# Fitting a minibinder to the helices and loops of a glyoxalase-family protein

The surface this binder covers is made of two helical stretches and their neighbouring loops, where charged side chains lie beside nonpolar ones and exposed backbone. It belongs to a glyoxalase/bleomycin resistance/dioxygenase family protein from Alphaproteobacteria.

Target sequence: MAHGIGKGLGEMICTHGIILGTERYEACLAFYRDVLELPVWFEKEGLCCLRFGDGYLMIETGGHARDGRKSNAENPTMLRFNVKDVDSAADLLEARGVPVQRKSFDWGQVATFTDPDGNACELKDAEDPFFSRPGQRSVSERRQARPE

The starting minibinder, 63 residues long: MEVKLTDKSKKSNWYMVKLNGKKFFLKIDKSGKLLVIPLENFKPSTKEEKEEALKAYREWAKQ

Folding the sequences together gives this model.
Amino acid sequence: MAHGIGKGLGEMICTHGIILGTERYEACLAFYRDVLELPVWFEKEGLCCLRFGDGYLMIETGGHARDGRKSNAENPTMLRFNVKDVDSAADLLEARGVPVQRKSFDWGQVATFTDPDGNACELKDAEDPFFSRPGQRSVSERRQARPE
Amino acid sequence: MEVKLTDKSKKSNWYMVKLNGKKFFLKIDKSGKLLVIPLENFKPSTKEEKEEALKAYREWAKQ
């Protein structure tokens, strides 16, 4: 019999989303909605769904929070915010009370911070050459990287 | 107790209020809506603490 040819899940996906279940609901909601100013898509009792680029970030009750940054064993996932200007975004966050650690490399800059639940977040240059040439890094980037 | 302007944008003004070892960040948007956010160390805050931070801002703003 001929092979059945159907869609894989990848072809069926229309959008994407992240659900953050947090026992620090009020603090996390204030963080993403009011400090980061992600636009509200819709709200219901016990949850708020925010626009997050072309997808969404839903904040709802649940989970376990930690003071400080969660370990990779506790949460290996990082929220990546691709922005046009990492320094400007980091300056804004710092002025609004969010400590940010910046790292500069020949190829670009990233800036990391932690949400009130302890989850890792990172700002990345949306026009970083990494995205125009997937999987490739220059020899210069490898030799001149400055972690911090 | 310390109060200062920390960010001024087209959407809002932000002020930091340091009170009882906590930093509170106040957002005042264009519509005049005011929100008090206790972000430092992610410590929970009470309604009373938020009201005290707001009071401190209002007293400072009269100067």
């Amino acid at each position: 019999m001929a092979h059945g040819i159907g869609k894989g899940l990848g072809e069926m996906i229309c959008t994407h989303g992240i659900i953050l279940g947090t026992e620090r609901y009020e603090a996390c909601l204030a963080f993403y909605r009011d400090v980061l100013e992600l636009p509200v898509w819709f709200e219901k009792e016990g949850l708020c769904c925010l626009r997050f680029g072309d997808g969404y970030l839903m904040i709802e009750t649940g989970g376990h929070a930690r003071d400080g940054r969660k370990s990779n064993a506790e949460n290996p996932t990082m929220l990546r915010f691709n922005v046009k200007d990492v320094d400007s975004a980091a300056d804004l966050l710092e002025a609004r009370g969010v400590p940010v650690q910046r790292k500069s490399f020949d190829w670009g800059q990233v800036a990391t911070f932690t949400d009130p639940d302890g989850n890792a977040c990172e700002l990345k240059d949306a026009e970083d050459p990494f995205f125009s040439r997937p999987g490739q890094r220059s020899v210069s980037e490898r030799r001149q990287a400055r972690p911090e | 107790m310390e109060v200062k302007l920390t960010d001024k944008s087209k959407k809002s003004n932000w002020y930091m209020v340091k009170l009882n070892g906590k930093k509170f960040f106040l957002k005042i948007d264009k519509s005049g809506k005011l929100l008090v956010i206790p972000l430092e160390n992610f410590k929970p805050s009470t309604k009373e603490e938020k009201e005290e931070a707001l009071k401190a801002y209002r007293e400072w703003a009269k100067q």

Every structure and every effect on binding described here comes from computation, not from experiment. Each design is made from the running best, initially the starting sequence, and compared with it. Edited positions always belong to the binder.

## The strands and the loop after strand 4

How does a design with T to Q at position 6, D to I at position 7 and K to H at position 27 compare with the running best? On strand 1, T6 hydrogen-bonds to the backbone of target A95, and D7 forms a salt bridge with target R96. On strand 3, K27 bonds to the backbone of target D34 and pairs with target E37.

It is predicted to fall far short, with no reliable binding pose. Removing both salt bridges is a plausible cause, though the edits cannot be weighed separately.

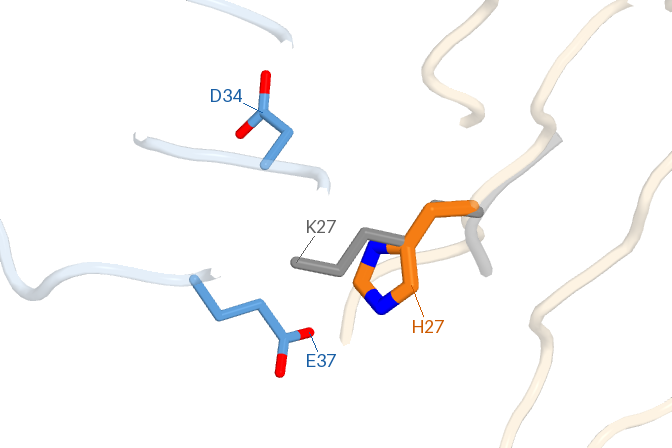
K to H at position 27, overlaid on the earlier pose, with the old side chain gray, the new one orange and target D34 and E37 blue. Only one of the repeated predictions is pictured each time, with dashes for its possible hydrogen bonds; a bond that most other predictions lack is treated as absent in the text.

What is the verdict on L to M at position 35 with F to L at position 42? L35, on strand 4, rests against target D34, and F42, in the following loop, against target P116.

The pair is computed to be very detrimental, and the binder finds no clear placement. Both replacements are nonpolar, which suggests that shape matters at one or both sites.

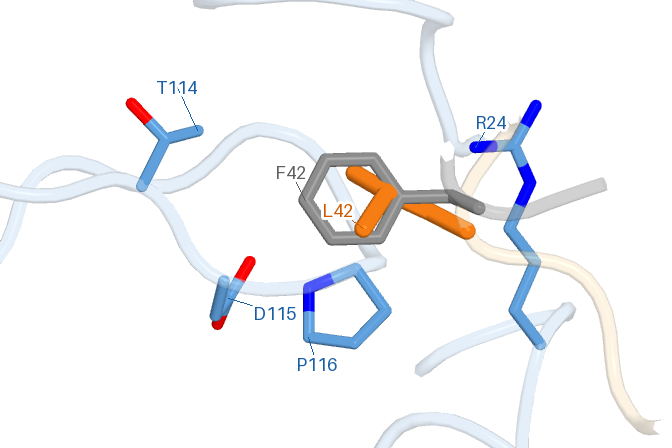
F to L at position 42, overlaid on the earlier pose near target R24, T114, D115 and P116.

Is it correct to say that F to Y at position 42, by itself, outperforms the running best? The edit adds a hydroxyl to the ring lying against target P116.

No, it is predicted to underperform badly. No dependable pose emerges, and the contacts do not explain so large an effect.

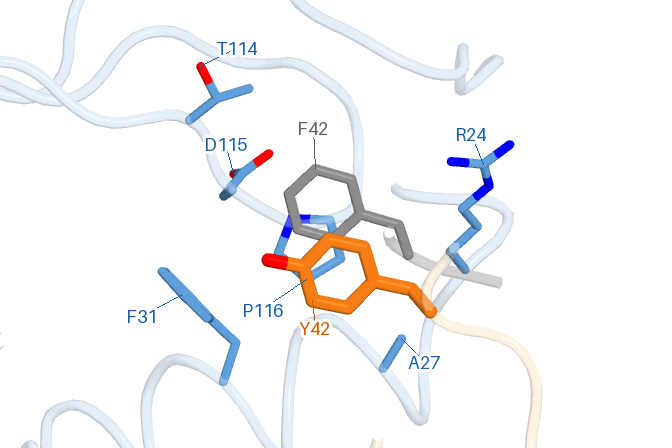
F to Y at position 42, among target A27, F31, T114 and P116.

Is W to Q at position 14 with L to R at position 35 predicted to be an improvement? W14, on strand 2, spreads over target D34, V35 and R96, while L35 meets target D34.

No, it is a large predicted step backward, leaving the binding geometry uncertain. Exchanging two hydrophobic side chains for flexible polar ones probably costs packing surface.

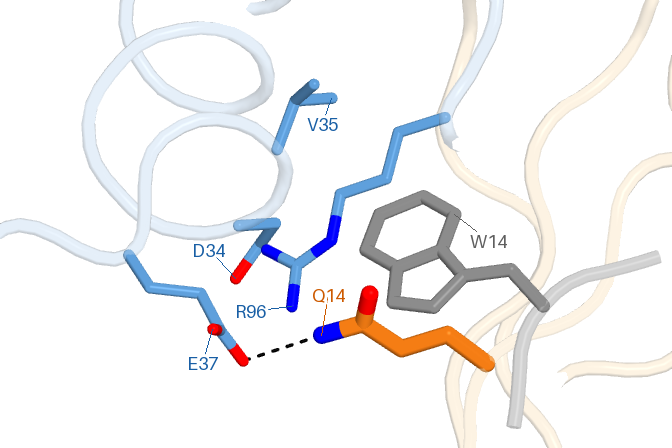
W to Q at position 14, beside target D34, V35, E37 and R96.

Where does a design with K to R at position 11, S to K at position 12 and F to E at position 25 stand against the running best? Loop residue K11 grazes target E37, and S12, on strand 2, brushes target E37 and R96. F25, on strand 3, lies against target R96 and G97.

Its predicted binding falls far short, with no settled pose. The lost ring is a natural suspect, since the other two residues make only faint contact, but that edit is not tested alone.

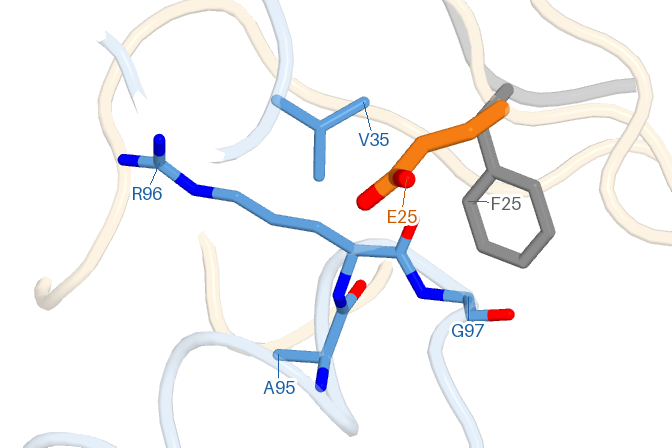
F to E at position 25, overlaid on the earlier pose near target V35, A95, R96 and G97.

And the verdict on K to S at position 8 with F to Y at position 42? K8, on strand 1, has no lasting contact with the target, and F42 sits against target P116.

The pair is predicted to be beneficial, and both edits pass into the running best. Y42 contacts target V98, P99 and T114 and hydrogen-bonds to the backbone of that proline, which may give its hydroxyl a useful partner. Yet the same tyrosine fares badly without S8, which makes no steady contact itself. The contacts leave this dependence unexplained.

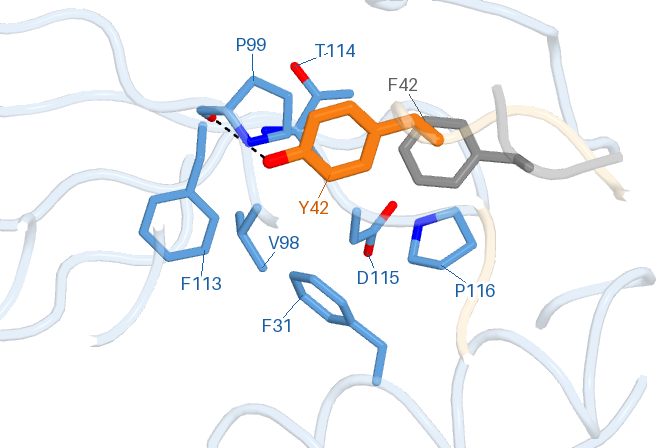
F to Y at position 42, with target V98, P99, T114 and P116.

## Around target D34 and P99

Is it fair to say that K to H at position 27, alone, beats the running best? K27 holds both the backbone of target D34 and the carboxylate of target E37.

No, its modelled binding is far weaker. H27 leans on target D34 but makes neither polar link, and binder F25 loses a contact with target A95. Histidine, shorter and mostly uncharged, seems unable to serve both partners on this acidic patch.

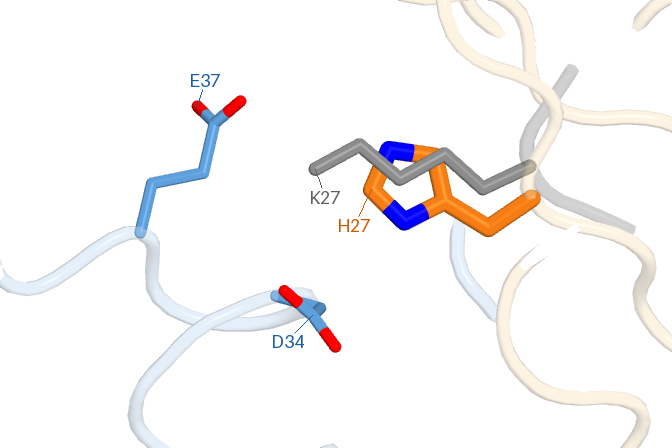
K to H at position 27, facing target D34 and E37.

Would V to R at position 36 be expected to improve binding? V36 sits on strand 4, touching target D34.

No, the prediction is a long step backward. R36 reaches target A30 and D34 and even forms a salt bridge with the latter, so the contacts alone do not account for the loss. Confining a long, charged side chain here may cost more than the pairing returns.

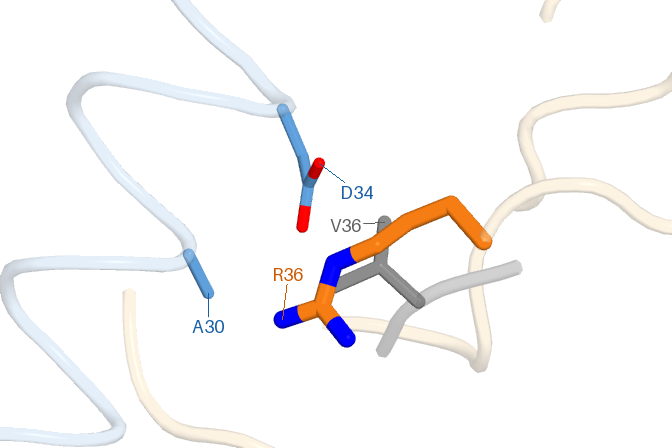
V to R at position 36, next to target A30 and D34.

How does F to V at position 25 with Y to R at position 42 measure up? In the running best, F25 covers target A95, R96 and G97, while Y42 meets target V98, P99 and T114.

It falls far below the running best in predicted affinity, and no trustworthy pose remains. Two aromatic rings and the tyrosine's hydrogen bond go at once, and any of these losses could contribute.

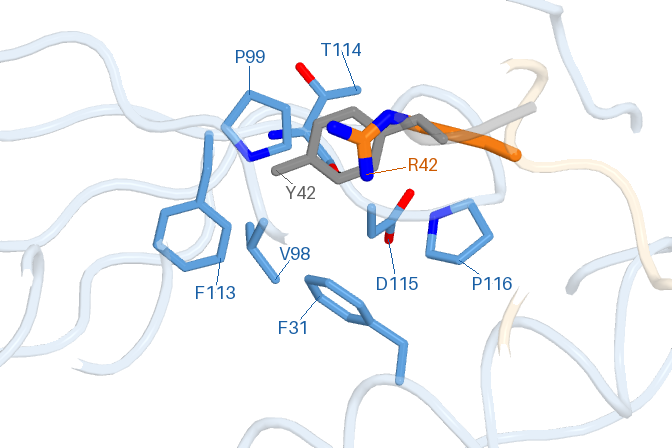
Y to R at position 42, near target V98, P99, T114 and P116.

What is the verdict on K to N at position 27 with V to A at position 36? K27 links to target D34 and E37, and V36 also touches that aspartate.

The pair is predicted to be detrimental. N27 only skims target D34, and A36 has no consistent contact. Both side chains appear too short for their former partners, and asparagine has no charge to offer target E37.

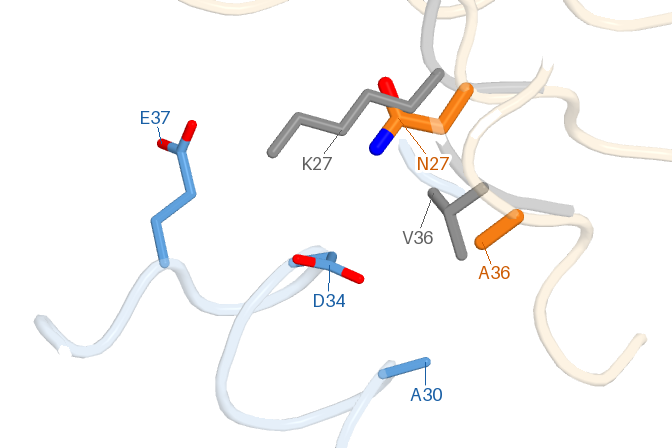
K to N at position 27 and V to A at position 36, with target A30, D34 and E37.

## Target R96 and the loop beyond it

Does a design with T to W at position 6, F to D at position 25 and P to E at position 44 outperform the running best? T6 bonds to the backbone of target A95, F25 covers target A95 through G97, and loop residue P44 lightly touches target R24 and D67.

No, it is computed to underperform by a wide margin, without a convincing pose. Tryptophan may crowd the end of the target helix, or aspartate may be poorly solvated in the space the ring leaves.

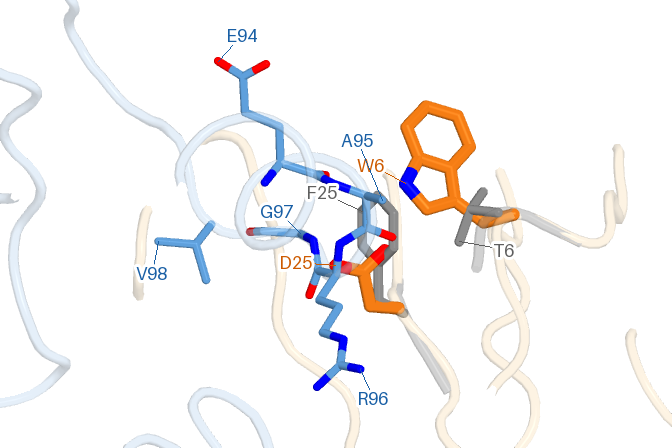
T to W at position 6 and F to D at position 25, overlaid on the earlier pose near target A95, R96 and G97.

Is an improvement predicted for W to Q at position 14, N to I at position 41 and Y to E at position 42? W14 lies on target V35 and R96, loop residue N41 has no regular target partner, and Y42 contacts target V98, P99 and T114.

No, predicted binding drops steeply, and the binder's placement is unresolved. The loss of two broad aromatic surfaces is a likely reason, although no single edit can be blamed.

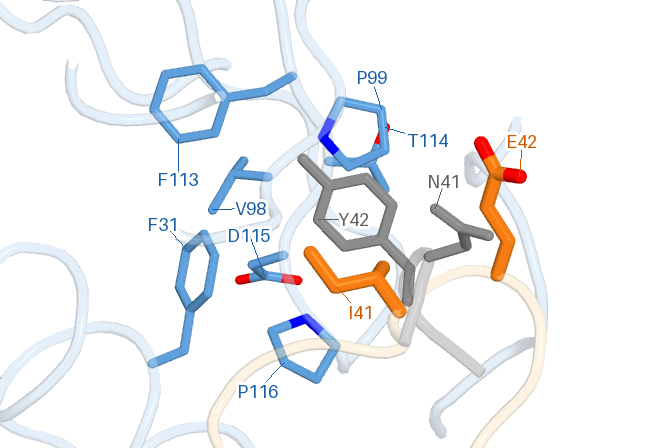
Y to E at position 42 and N to I at position 41, overlaid on the earlier pose near target V98, P99 and T114.

How does K to R at position 27 with Y to I at position 42 compare with the running best? K27 joins target D34 and E37, while Y42 rests among target V98, P99 and T114 and bonds to the proline's backbone.

It is predicted to fall short. R27 keeps both polar links, and binder K11 gains contact with target E37. I42 fits against target F31, V98, P99 and P116 but makes no hydrogen bond. Losing the tyrosine may explain the decline, though a cost from arginine cannot be excluded.

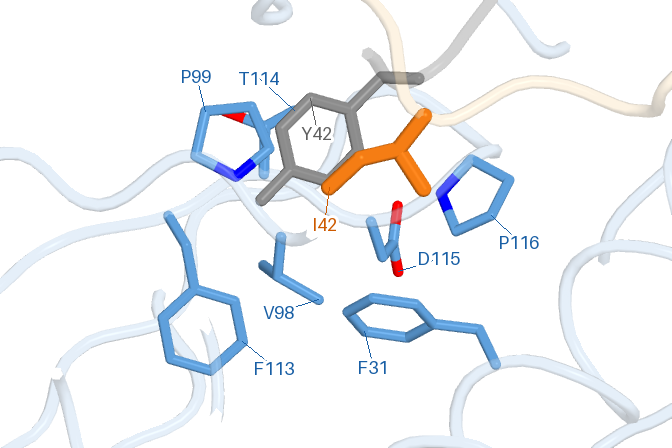
Y to I at position 42, among target F31, V98, P99 and P116.

What is the verdict when Y to I at position 42 comes with D to I at position 7? Y42 bonds to the backbone of target P99, and D7 pairs with target R96.

The combination is predicted to be strongly detrimental, with no well-defined pose. Because the previous design retains a pose with I42, suspicion falls on the lost salt bridge, though the two also differ at position 27.

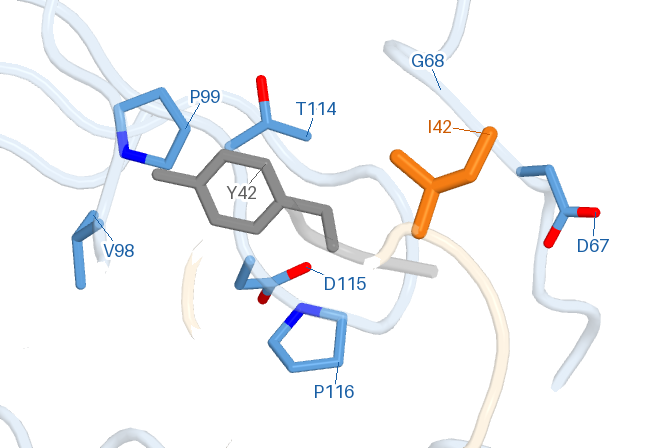
Y to I at position 42, overlaid on the earlier pose near target V98, P99, T114 and P116.

Is it true that T to V at position 6, F to Q at position 25 and P to R at position 44 together beat the running best? T6 bonds to target A95, F25 lies along target A95 through G97, and P44 just reaches target R24 and D67.

No, modelled binding is much poorer, and the complex has no reliable arrangement. Valine lacks threonine's hydroxyl and glutamine lacks a flat ring, so the hold around target A95 may weaken from both sides.

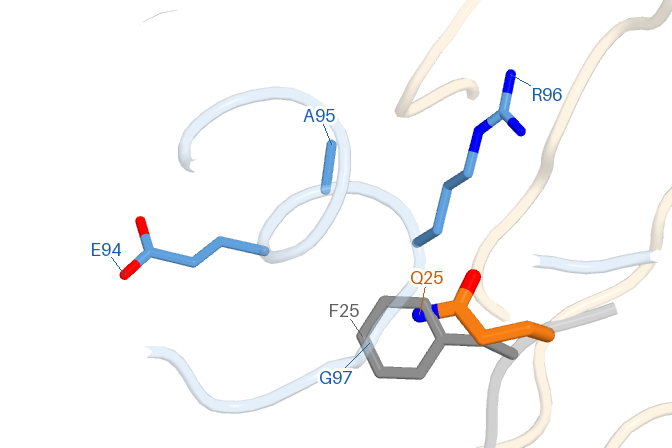
F to Q at position 25, beside target E94, A95, R96 and G97.

## Between target V35 and G97

Is W to I at position 14, on its own, expected to be an improvement? W14 spans target V35 and R96.

No, it is a major predicted setback, and no firm pose is found. Hydrophobic character alone seems insufficient here. The broad indole ring can probably lie along the target's arginine in a way that a small branched side chain cannot.

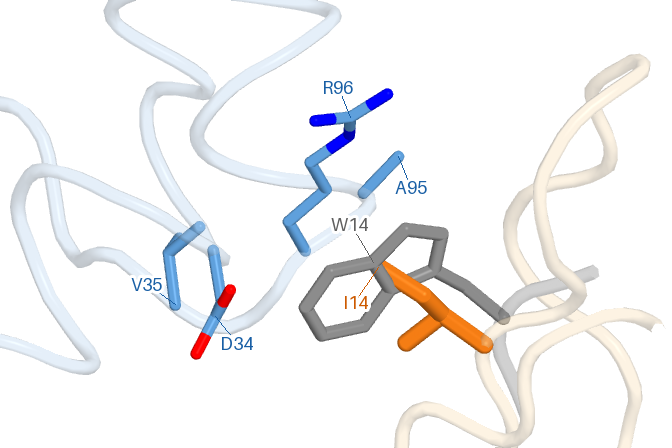
W to I at position 14, with target D34, V35, A95 and R96.

How does a design with F to Y at position 25, N to G at position 41 and Y to F at position 42 compare? F25 covers target A95 through G97, N41 makes no sustained contact, and Y42 sits at target V98, P99 and T114.

It is predicted to outperform the running best, and all three edits are carried forward. The pose shifts, with Y25 keeping the same partners and G41 forming a backbone-to-backbone hydrogen bond with target G97. F42 settles among target A30, F31, V35 and P116. Glycine's flexibility may let the loop draw close while the ring finds nonpolar surroundings, but the credit belongs to the set.

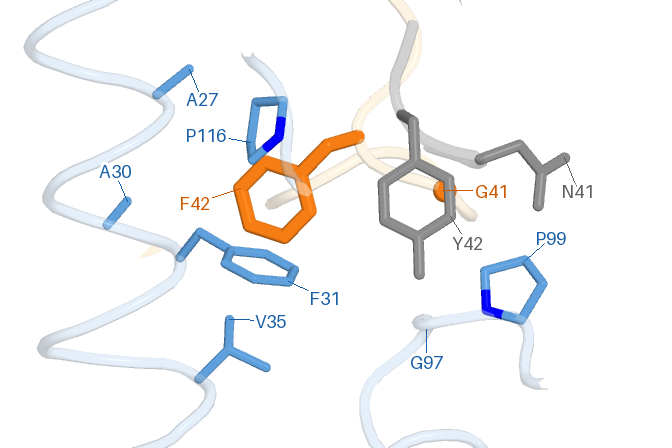
Y to F at position 42 and N to G at position 41, with target A30, F31, V35, G97 and P116.

What is the verdict on P to Y at position 38? P38, on strand 4, has no persistent contact with the target.

It is predicted to be beneficial and joins the running best. Y38 lies against target V35 and hydrogen-bonds to the backbone of target R96. Binder D7 gains contact with target A95, and binder E40 with target P99, while binder W14 loses target V35 and binder Y25 loses target A95. Tyrosine probably helps by linking the two helical stretches through its ring and hydroxyl.

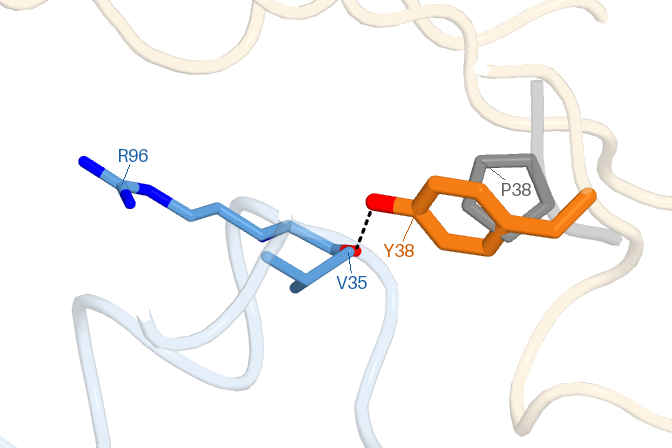
P to Y at position 38, beside target V35 and R96.

Is it correct that D to A at position 7, Y to F at position 38 and F to P at position 42 outperform the running best? D7 touches target A95 and pairs with target R96, Y38 links target V35 and R96, and F42 nestles among target A30, F31, V35 and P116.

No, the design is predicted to do far worse, with no credible pose. A charge, a hydroxyl and a ring disappear together, and their individual costs cannot be separated.

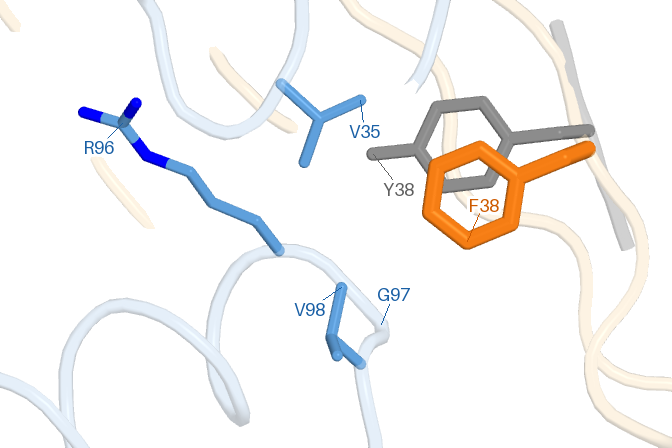
Y to F at position 38, overlaid on the earlier pose near target V35, R96, G97 and V98.

## The whole interface

The best design overall is: MEVKLTDSSKKSNWYMVKLNGKKFYLKIDKSGKLLVIYLEGFKPSTKEEKEEALKAYREWAKQ

It carries K to S at position 8, F to Y at position 25, P to Y at position 38 and N to G at position 41, with position 42 back at phenylalanine. Its predicted binding is far better than the starting design's, and its interface is modelled with confidence.

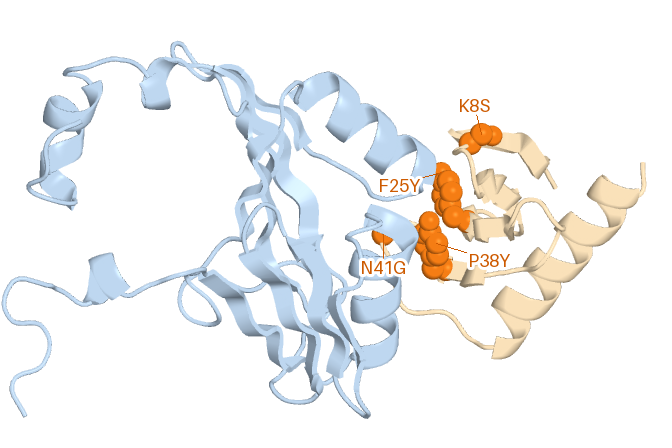
The whole final complex, with the target pale blue, the binder pale orange and the side chains that differ from the start as orange spheres.

What does this target want from a binder?

The predictions favor aromatic packing supported by complementary charges. That means tryptophan at position 14 against target E37 and R96, an aromatic ring at position 25 over target R96 and G97, and phenylalanine at position 42 among target A30, F31, V35 and P116. Tyrosine at position 42 depends on the rest of the sequence. An acidic residue at position 7 suits target R96, while a long, positive side chain at position 27 reaches both target E37 and the backbone of target D34.

They also favor hydrogen bonds to exposed backbone, from binder T6, Y38 and G41 to target A95, R96 and G97 respectively. Single edits give the clearest support to binder W14, K27 and Y38, whereas most other preferences rest on combinations. The predictions argue against replacing the interface rings with small or charged side chains, removing the salt-bridging charges, or placing arginine at position 36.